How does a nanobody hold a surface where arginines and acidic side chains lie among greasy patches and exposed backbone? That is the problem posed by this site on RlpA, an endolytic peptidoglycan transglycosylase from Pseudomonadota. Every structure and outcome here is a model's prediction, and none has been tested by experiment.

Target: MIVRAITVACVAFWLASAKGDAAGSCQRGVASFYGRWHHGKRTASGAPFDMNASTAASIRLPLGTMVLVTNLANGRSEVVRINDRGPYVRGRIIDLSQGTARRLGFEQAGLATVTVCVIRKAAAER

Starting nanobody: QVQLVESGGGLVQVGGSLRLSCVVSGSDFELSTIGWYRQAPGKRREMVADIRFNDDTDYAGSVKGRFTISRDNAKKTSYLQMNNVKPEDTGVYYCRLTEFDNYWGQGTQVTVSS

Co-folded model of the target and the binder:
Amino acid sequence: MIVRAITVACVAFWLASAKGDAAGSCQRGVASFYGRWHHGKRTASGAPFDMNASTAASIRLPLGTMVLVTNLANGRSEVVRINDRGPYVRGRIIDLSQGTARRLGFEQAGLATVTVCVIRKAAAER
Amino acid sequence: QVQLVESGGGLVQVGGSLRLSCVVSGSDFELSTIGWYRQAPGKRREMVADIRFNDDTDYAGSVKGRFTISRDNAKKTSYLQMNNVKPEDTGVYYCRLTEFDNYWGQGTQVTVSS
Repeated sequence: MIVRAITVACVAFWLASAKGDAAGSCQRGVASFYGRWHHGKRTASGAPFDMNASTAASIRLPLGTMVLVTNLANGRSEVVRINDRGPYVRGRIIDLSQGTARRLGFEQAGLATVTVCVIRKAAAER
Repeated sequence: QVQLVESGGGLVQVGGSLRLSCVVSGSDFELSTIGWYRQAPGKRREMVADIRFNDDTDYAGSVKGRFTISRDNAKKTSYLQMNNVKPEDTGVYYCRLTEFDNYWGQGTQVTVSS
């Protein structure tokens, strides 16, 4: 009885407490960007869009979520904050600011295959 | 709450050097992209340089080769080293955390004189 209880508890503690919800949750998909035409327009967070900022739109990630975005073609990465909703286009997982697309090296291509990894959940949880 | 304070501005002669500092408090500085921007009289605020969490940098074409951005995570400080300054470098210089829409410093004036 003790041996079985110890084995299950050790595995459950290790898996349940450390990695299920935390940093390292990643999604792979296509990114695009939006820029000058949207500059200054209100985002879902209420703040005006700044095309030079390190920000992104996501359908499902809470506003305020911090993610690491990596361009798989060149390995460039940037931490961005989710401040808007979208894209509402099948196959696209994130729309980045034009500034982020430039820094990640895909502004001219328009699209990139990226990973999006959550590194900090939104601060709305108090 | 996040606060940014720029310093190091002033008068500098054409061809001279100046180092600006930006001290950041109340944030996860180590994760942030730090941006330096400038605004000349009558012009829009423009990007000068930025530095990402992993020390990758980008520069505006007009300053590449003359300016160097750096960061010191222990001091939560970004530096902008301005070398070989030109009259067109005159303006108010601002730092920001580019992940946050409203986190700008108050700015520091740089004036390049002949």

Numbering is sequential along each chain, not by antibody convention. Each round makes swaps in the reference, the best binder so far.

Round 1. What is the effect on binding of Asp28→Glu with Glu99→Leu?

Prediction: Strongly negative. In the reference, CDR1's Asp28 forms a salt bridge with target Arg120, and CDR3's Glu99 lies against target Ser54 and Met66. The variant has no reliable pose, so contacts cannot explain the loss.

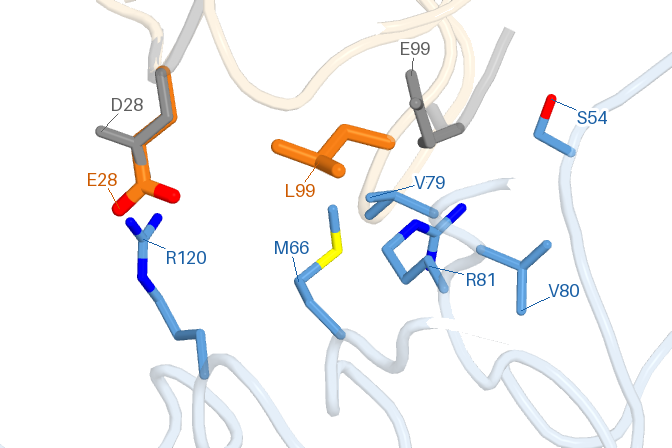
Asp28→Glu and Glu99→Leu, overlaid on the earlier pose near target Arg120 and Met66, with old side chains gray, new ones orange and target residues blue. The close-ups each come from a single predicted structure, whose polar contacts are dashed; a bond that most other predictions lack is treated as absent in the text.

Round 2. Would Asp28→Asn with Thr33→Ser tighten or loosen the grip?

Prediction: Loosen it greatly. Both swaps are in CDR1: one removes the charge facing target Arg120, and the other trims a residue that grazes target Ser54 and Glu78. No clear pose emerges, leaving the cause open.

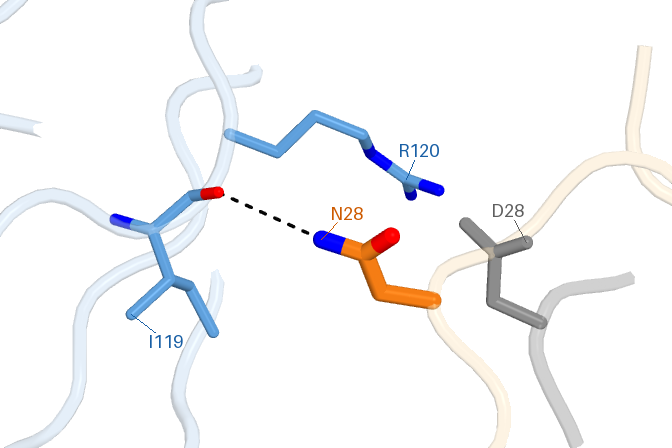
Asp28→Asn beside target Ile119 and Arg120.

Round 3. Would Asp50→Glu with Thr98→Val improve our hit?

Prediction: No, a setback. The binder's Asp50, in CDR2, pairs with Arg102 and Arg103 on a target helix, while its Thr98, in CDR3, hydrogen-bonds to target Ser54. The swaps lengthen the acid and remove a hydroxyl, but placement is too uncertain to show which matters.

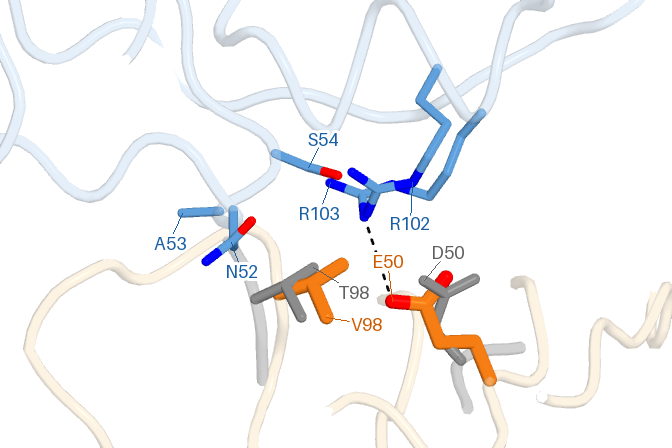
Asp50→Glu and Thr98→Val near target Arg102, Arg103 and Ser54.

Round 4. How should Asp28→Trp with Arg96→Lys compare with the reference?

Prediction: Likely impaired. Tryptophan puts a bulky ring where an acid meets target Arg120. Lysine keeps the charge of CDR3's Arg96 but may pair less well with target Asp50. The pose is unresolved.

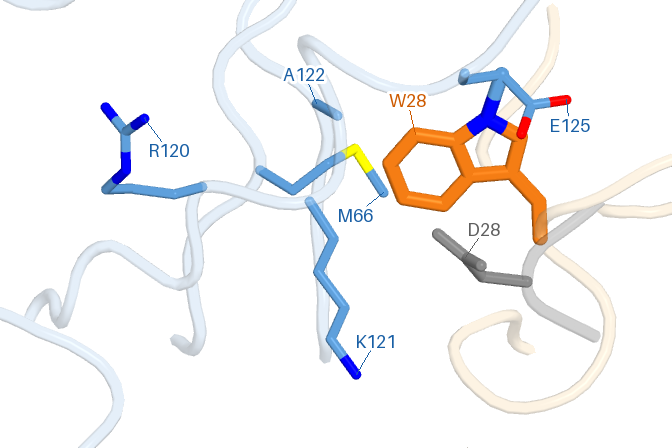
Asp28→Trp near target Met66 and Arg120.

Round 5. What do Arg52→Gly and Arg96→Leu do to binding?

Prediction: The effect is strongly negative. Glycine removes a CDR2 side chain resting on target Glu78 and Arg103, and leucine cannot form the salt bridge to target Asp50. Either could contribute, and the model finds no convincing pose.

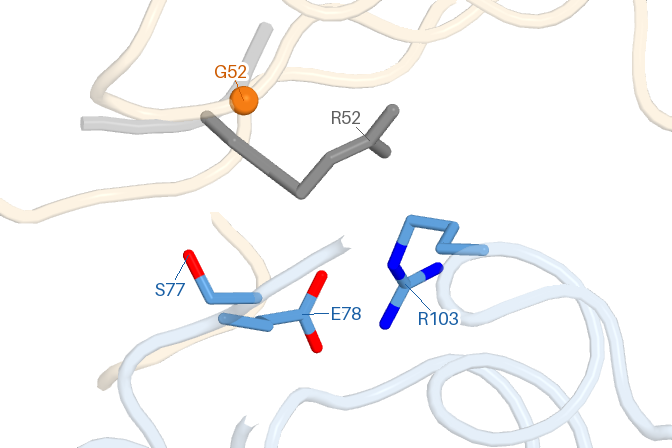
Arg52→Gly beside target Ser77, Glu78 and Arg103.

Round 6. Would Asn54→Lys with Glu99→Leu tighten or loosen the hold?

Prediction: Tighten it greatly. The binder's Leu99 packs against target Met66, Val79, Val80 and Arg81, keeping the backbone hydrogen bond to Arg81. This largely greasy strand surface plausibly suits leucine better than a carboxylate. CDR2's Lys54 only brushes target Leu68 and Ser77, yet Leu99 also appears in round 1's loss, so it cannot take sole credit. This variant becomes the reference.

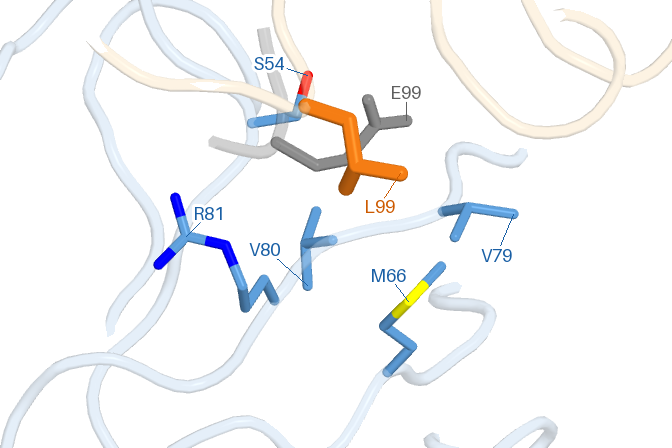
Glu99→Leu among target Met66, Val79, Val80 and Arg81.

Round 7. Would adopting Asp28→Glu and Arg52→Thr improve our hit?

Prediction: Yes, an improvement. The binder's Glu28 keeps the bridge to target Arg120. Its Arg52 makes hydrogen bonds but sits near the like-charged target Arg76, whereas Thr52 simply packs on target Arg103. The binder's Asp50 also regains a bridge to Arg103 lost in round 6. Less positive crowding may explain the gain. Both swaps carry forward.

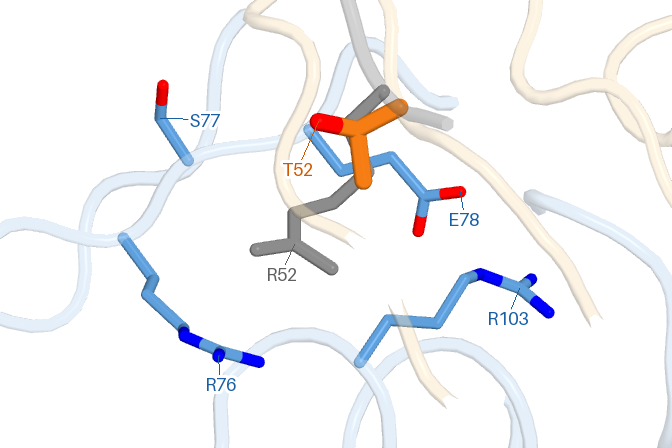
Arg52→Thr near target Arg76, Glu78 and Arg103.

Round 8. What should we expect from Thr33→Ile with Thr98→Val?

Prediction: Likely far weaker binding than the reference. The binder's Thr33 now hydrogen-bonds to target Glu78, and its Thr98 to target Ser54. Both replacements are greasy and may suit these polar neighbors poorly, though no dependable pose supports that inference.

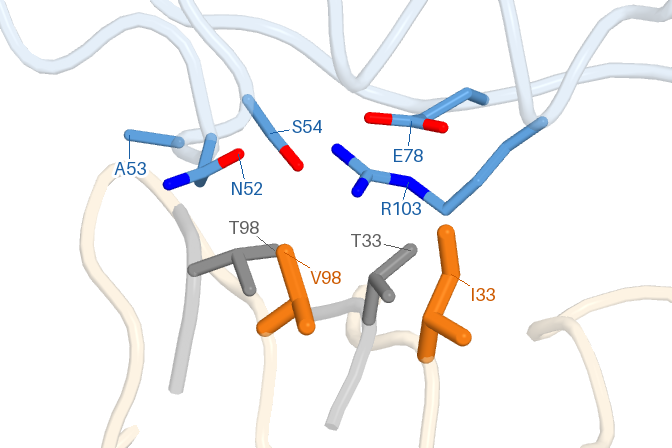
Thr33→Ile and Thr98→Val near target Glu78, Arg103 and Ser54.

Round 9. What is the effect of Glu28→Lys with Phe53→Glu?

Prediction: Strongly negative. Lysine brings a like charge toward target Arg120. Glutamate replaces a CDR2 ring that covers target Leu68, Glu78 and Val79. Repulsion and lost packing are plausible, but the pose is uncertain.

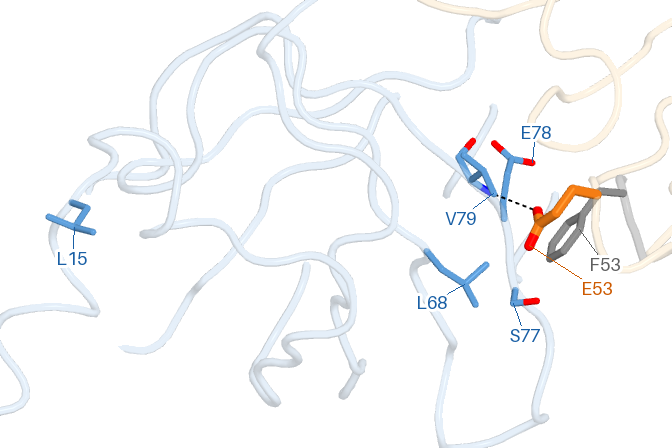
Phe53→Glu beside target Leu68, Glu78 and Val79.

Round 10. Would Asp58→Ser with Thr98→Glu strengthen or weaken the grip?

Prediction: Strengthen it. In CDR2, Ser58 trades a salt bridge with target Arg102 for a hydrogen bond. The binder's Glu98 gives up threonine's extra hydrogen bond, but keeps the backbone pairing with target Ser54 and packs on both Ala53 and Ser54. The hydroxyl at 98 therefore seems dispensable, although the contacts do not clearly explain the gain. This is the new reference.

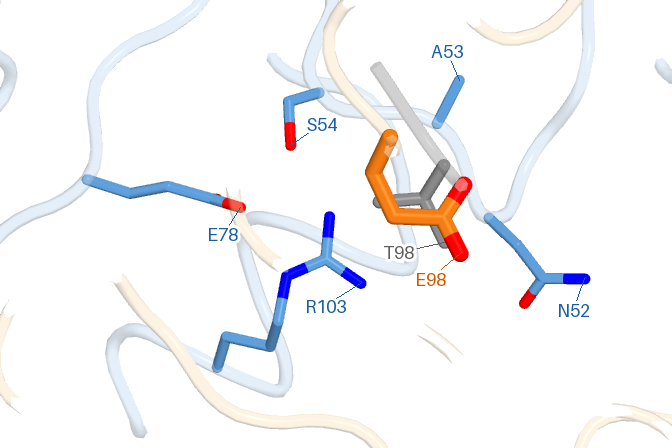
Thr98→Glu beside target Ala53 and Ser54.

Round 11. Would Glu28→Lys with Phe53→Ile give us a better hit?

Prediction: No, a setback. The binder's Lys28 loses the bridge to target Arg120 and finds no lasting partner. Its Ile53 merely grazes target Val79, where phenylalanine spans Leu68 and Ser77 through Val79. Greasiness without the ring's breadth may be insufficient.

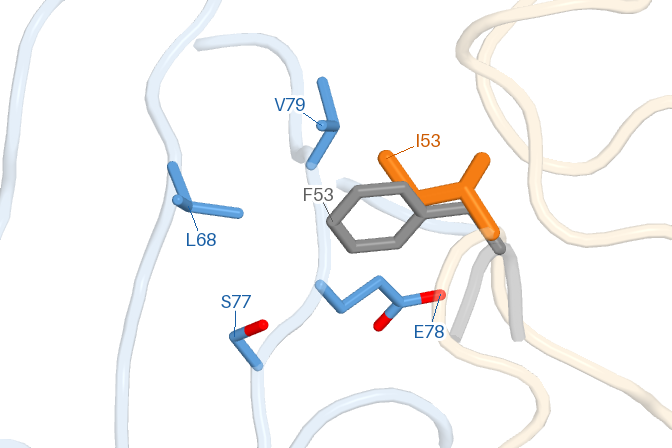
Phe53→Ile near target Leu68, Ser77, Glu78 and Val79.

Round 12. How should Asp50→Glu with Ser58→Val fare against the reference?

Prediction: Likely much impaired. The binder's Glu50 still bridges target Arg102 and Arg103, while its Val58 packs on them without serine's hydrogen bond. Farther away, the binder's Glu98 loses its backbone pairing with target Ser54, and its Leu99 leaves target Val80 and Arg81. Keeping the charges paired may not be enough if CDR3 shifts.

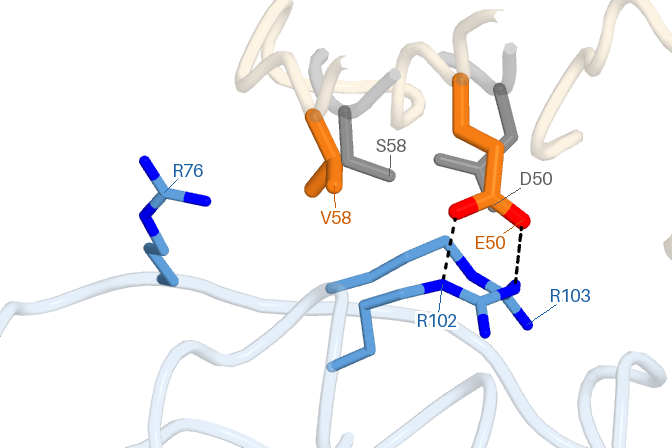
Asp50→Glu and Ser58→Val near target Arg76, Arg102 and Arg103.

Round 13. What is the effect on binding of Glu28→Met with Phe100→Thr?

Prediction: Neutral. The binder's Met28 packs on target Met66 and Arg120, perhaps offsetting the lost salt bridge. Neither residue at CDR3 position 100 holds a steady target contact. The reference stays.

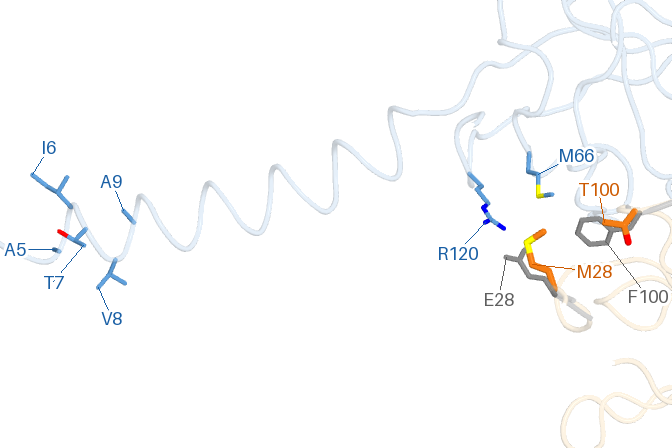
Glu28→Met and Phe100→Thr, with target Met66, Arg120 and Ala5 through Ala9.

Round 14. Would Asp101→Asn with Asn102→Gly tighten or loosen the grip?

Prediction: Neither, likely. In CDR3, Asn101 still touches target Ala53 and removes a like charge near target Asp50, with no evident net benefit. Binder position 102 has no lasting contact either way. Neither swap is kept.

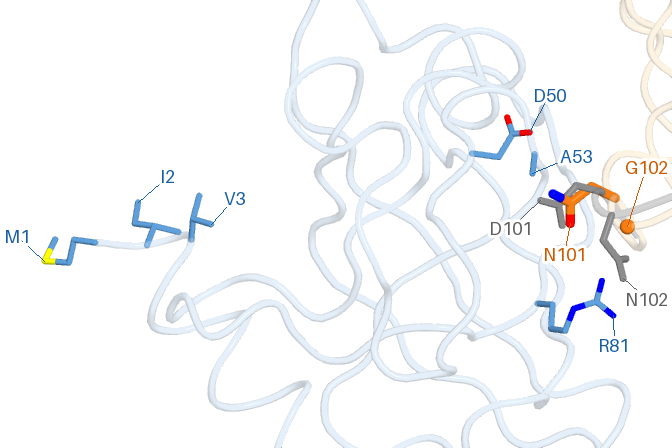
Asp101→Asn and Asn102→Gly, with target Asp50, Ala53 and Arg81.

Round 15. Would switching to Asp50→Leu and Leu99→Val improve our hit?

Prediction: No, a large setback. The binder's Leu50 touches target Arg103 but forfeits both salt bridges. Its shorter Val99 hydrogen-bonds through the backbone to target Arg81, yet packs only on Met66. Both losses probably count.

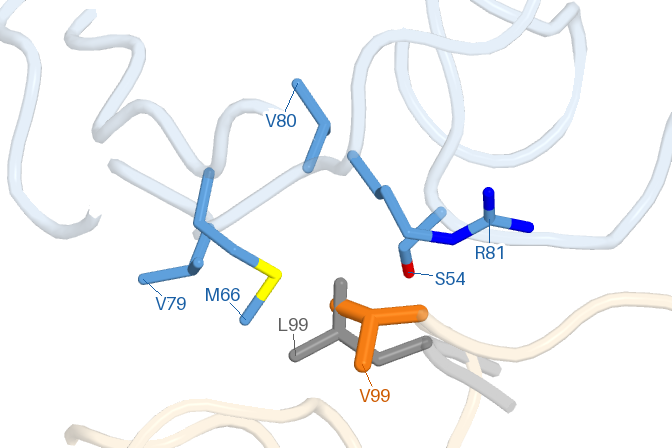
Leu99→Val near target Met66, Val79, Val80 and Arg81.

Round 16. What outcome is expected for Asp50→Glu with Arg96→His?

Prediction: Likely far weaker binding. The acid facing target Arg102 and Arg103 grows longer, and a shorter, mostly neutral histidine replaces the partner of target Asp50. Both charge pairings may suffer, but no trustworthy pose shows it.

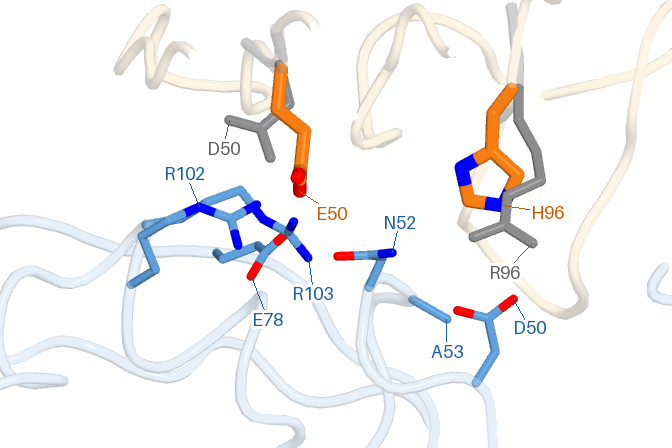
Asp50→Glu and Arg96→His, overlaid on the earlier pose near target Asp50, Arg102 and Arg103.

Round 17. What effect do Asp50→Gly and Leu99→Gly have?

Prediction: A strongly negative one. The swaps strip away the acid serving target Arg102 and Arg103 and the leucine covering the target's Met66 patch. The model cannot settle on a pose, consistent with losing two anchors.

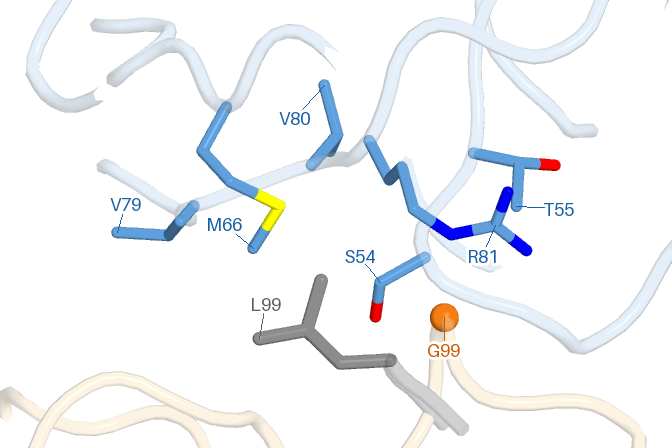
Leu99→Gly near target Met66, Val79, Val80 and Arg81.

Round 18. Would Asp50→Phe with Glu98→Asp tighten or loosen the hold?

Prediction: Loosen it. The binder's Phe50 packs on target Asn52 and Arg103 but makes no salt bridges. Its shorter Asp98 keeps the backbone bond to target Ser54 while losing the packing there. The ring's contacts apparently fail to repay these losses.

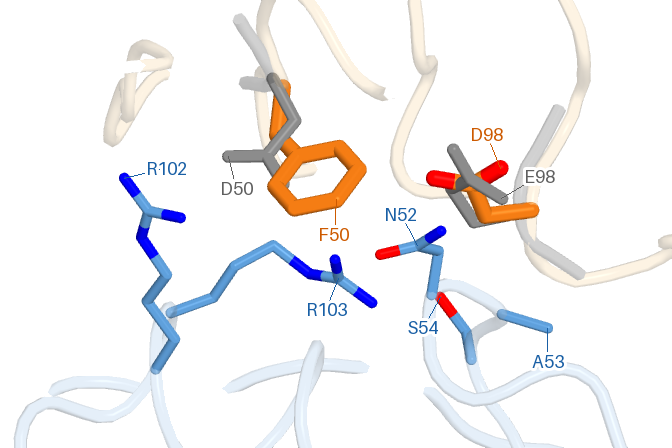
Asp50→Phe and Glu98→Asp near target Asn52, Ser54, Arg102 and Arg103.

The best design is round 10's, carrying Asp28→Glu, Arg52→Thr, Asn54→Lys, Asp58→Ser, Thr98→Glu and Glu99→Leu. It has a confidently modelled interface and is predicted to bind far better than the start.

Final nanobody: QVQLVESGGGLVQVGGSLRLSCVVSGSEFELSTIGWYRQAPGKRREMVADITFKDDTSYAGSVKGRFTISRDNAKKTSYLQMNNVKPEDTGVYYCRLELFDNYWGQGTQVTVSS

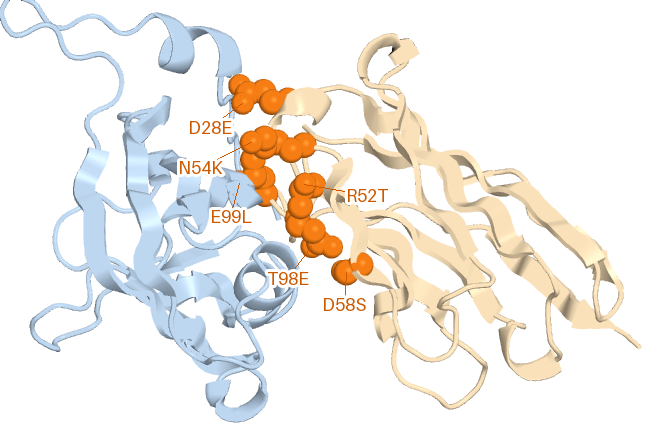
The final complex, with the target pale blue, the binder pale orange and side chains changed from the start as orange spheres.

What does this target want? Because the swaps come in pairs, each preference is an inference. Facing target Arg102 and Arg103, the predictions favor a short acid at binder position 50, flanked by small polar residues at 52 and 58. On the target's strands they favor Leu99 over the Met66 patch, Phe53 across Leu68 and Val79, and Thr33 bonding to Glu78. On its loop they favor Arg96 opposite Asp50 and Glu98 pairing backbones with Ser54. Binder position 28 accepts glutamate or methionine, and 100 through 102 appear tolerant.

The predictions argue against replacing the binder's Asp50, even with glutamate, or its Arg96. They also disfavor shrinking Leu99, losing the ring at 53, and placing valine at 98 or lysine at 28.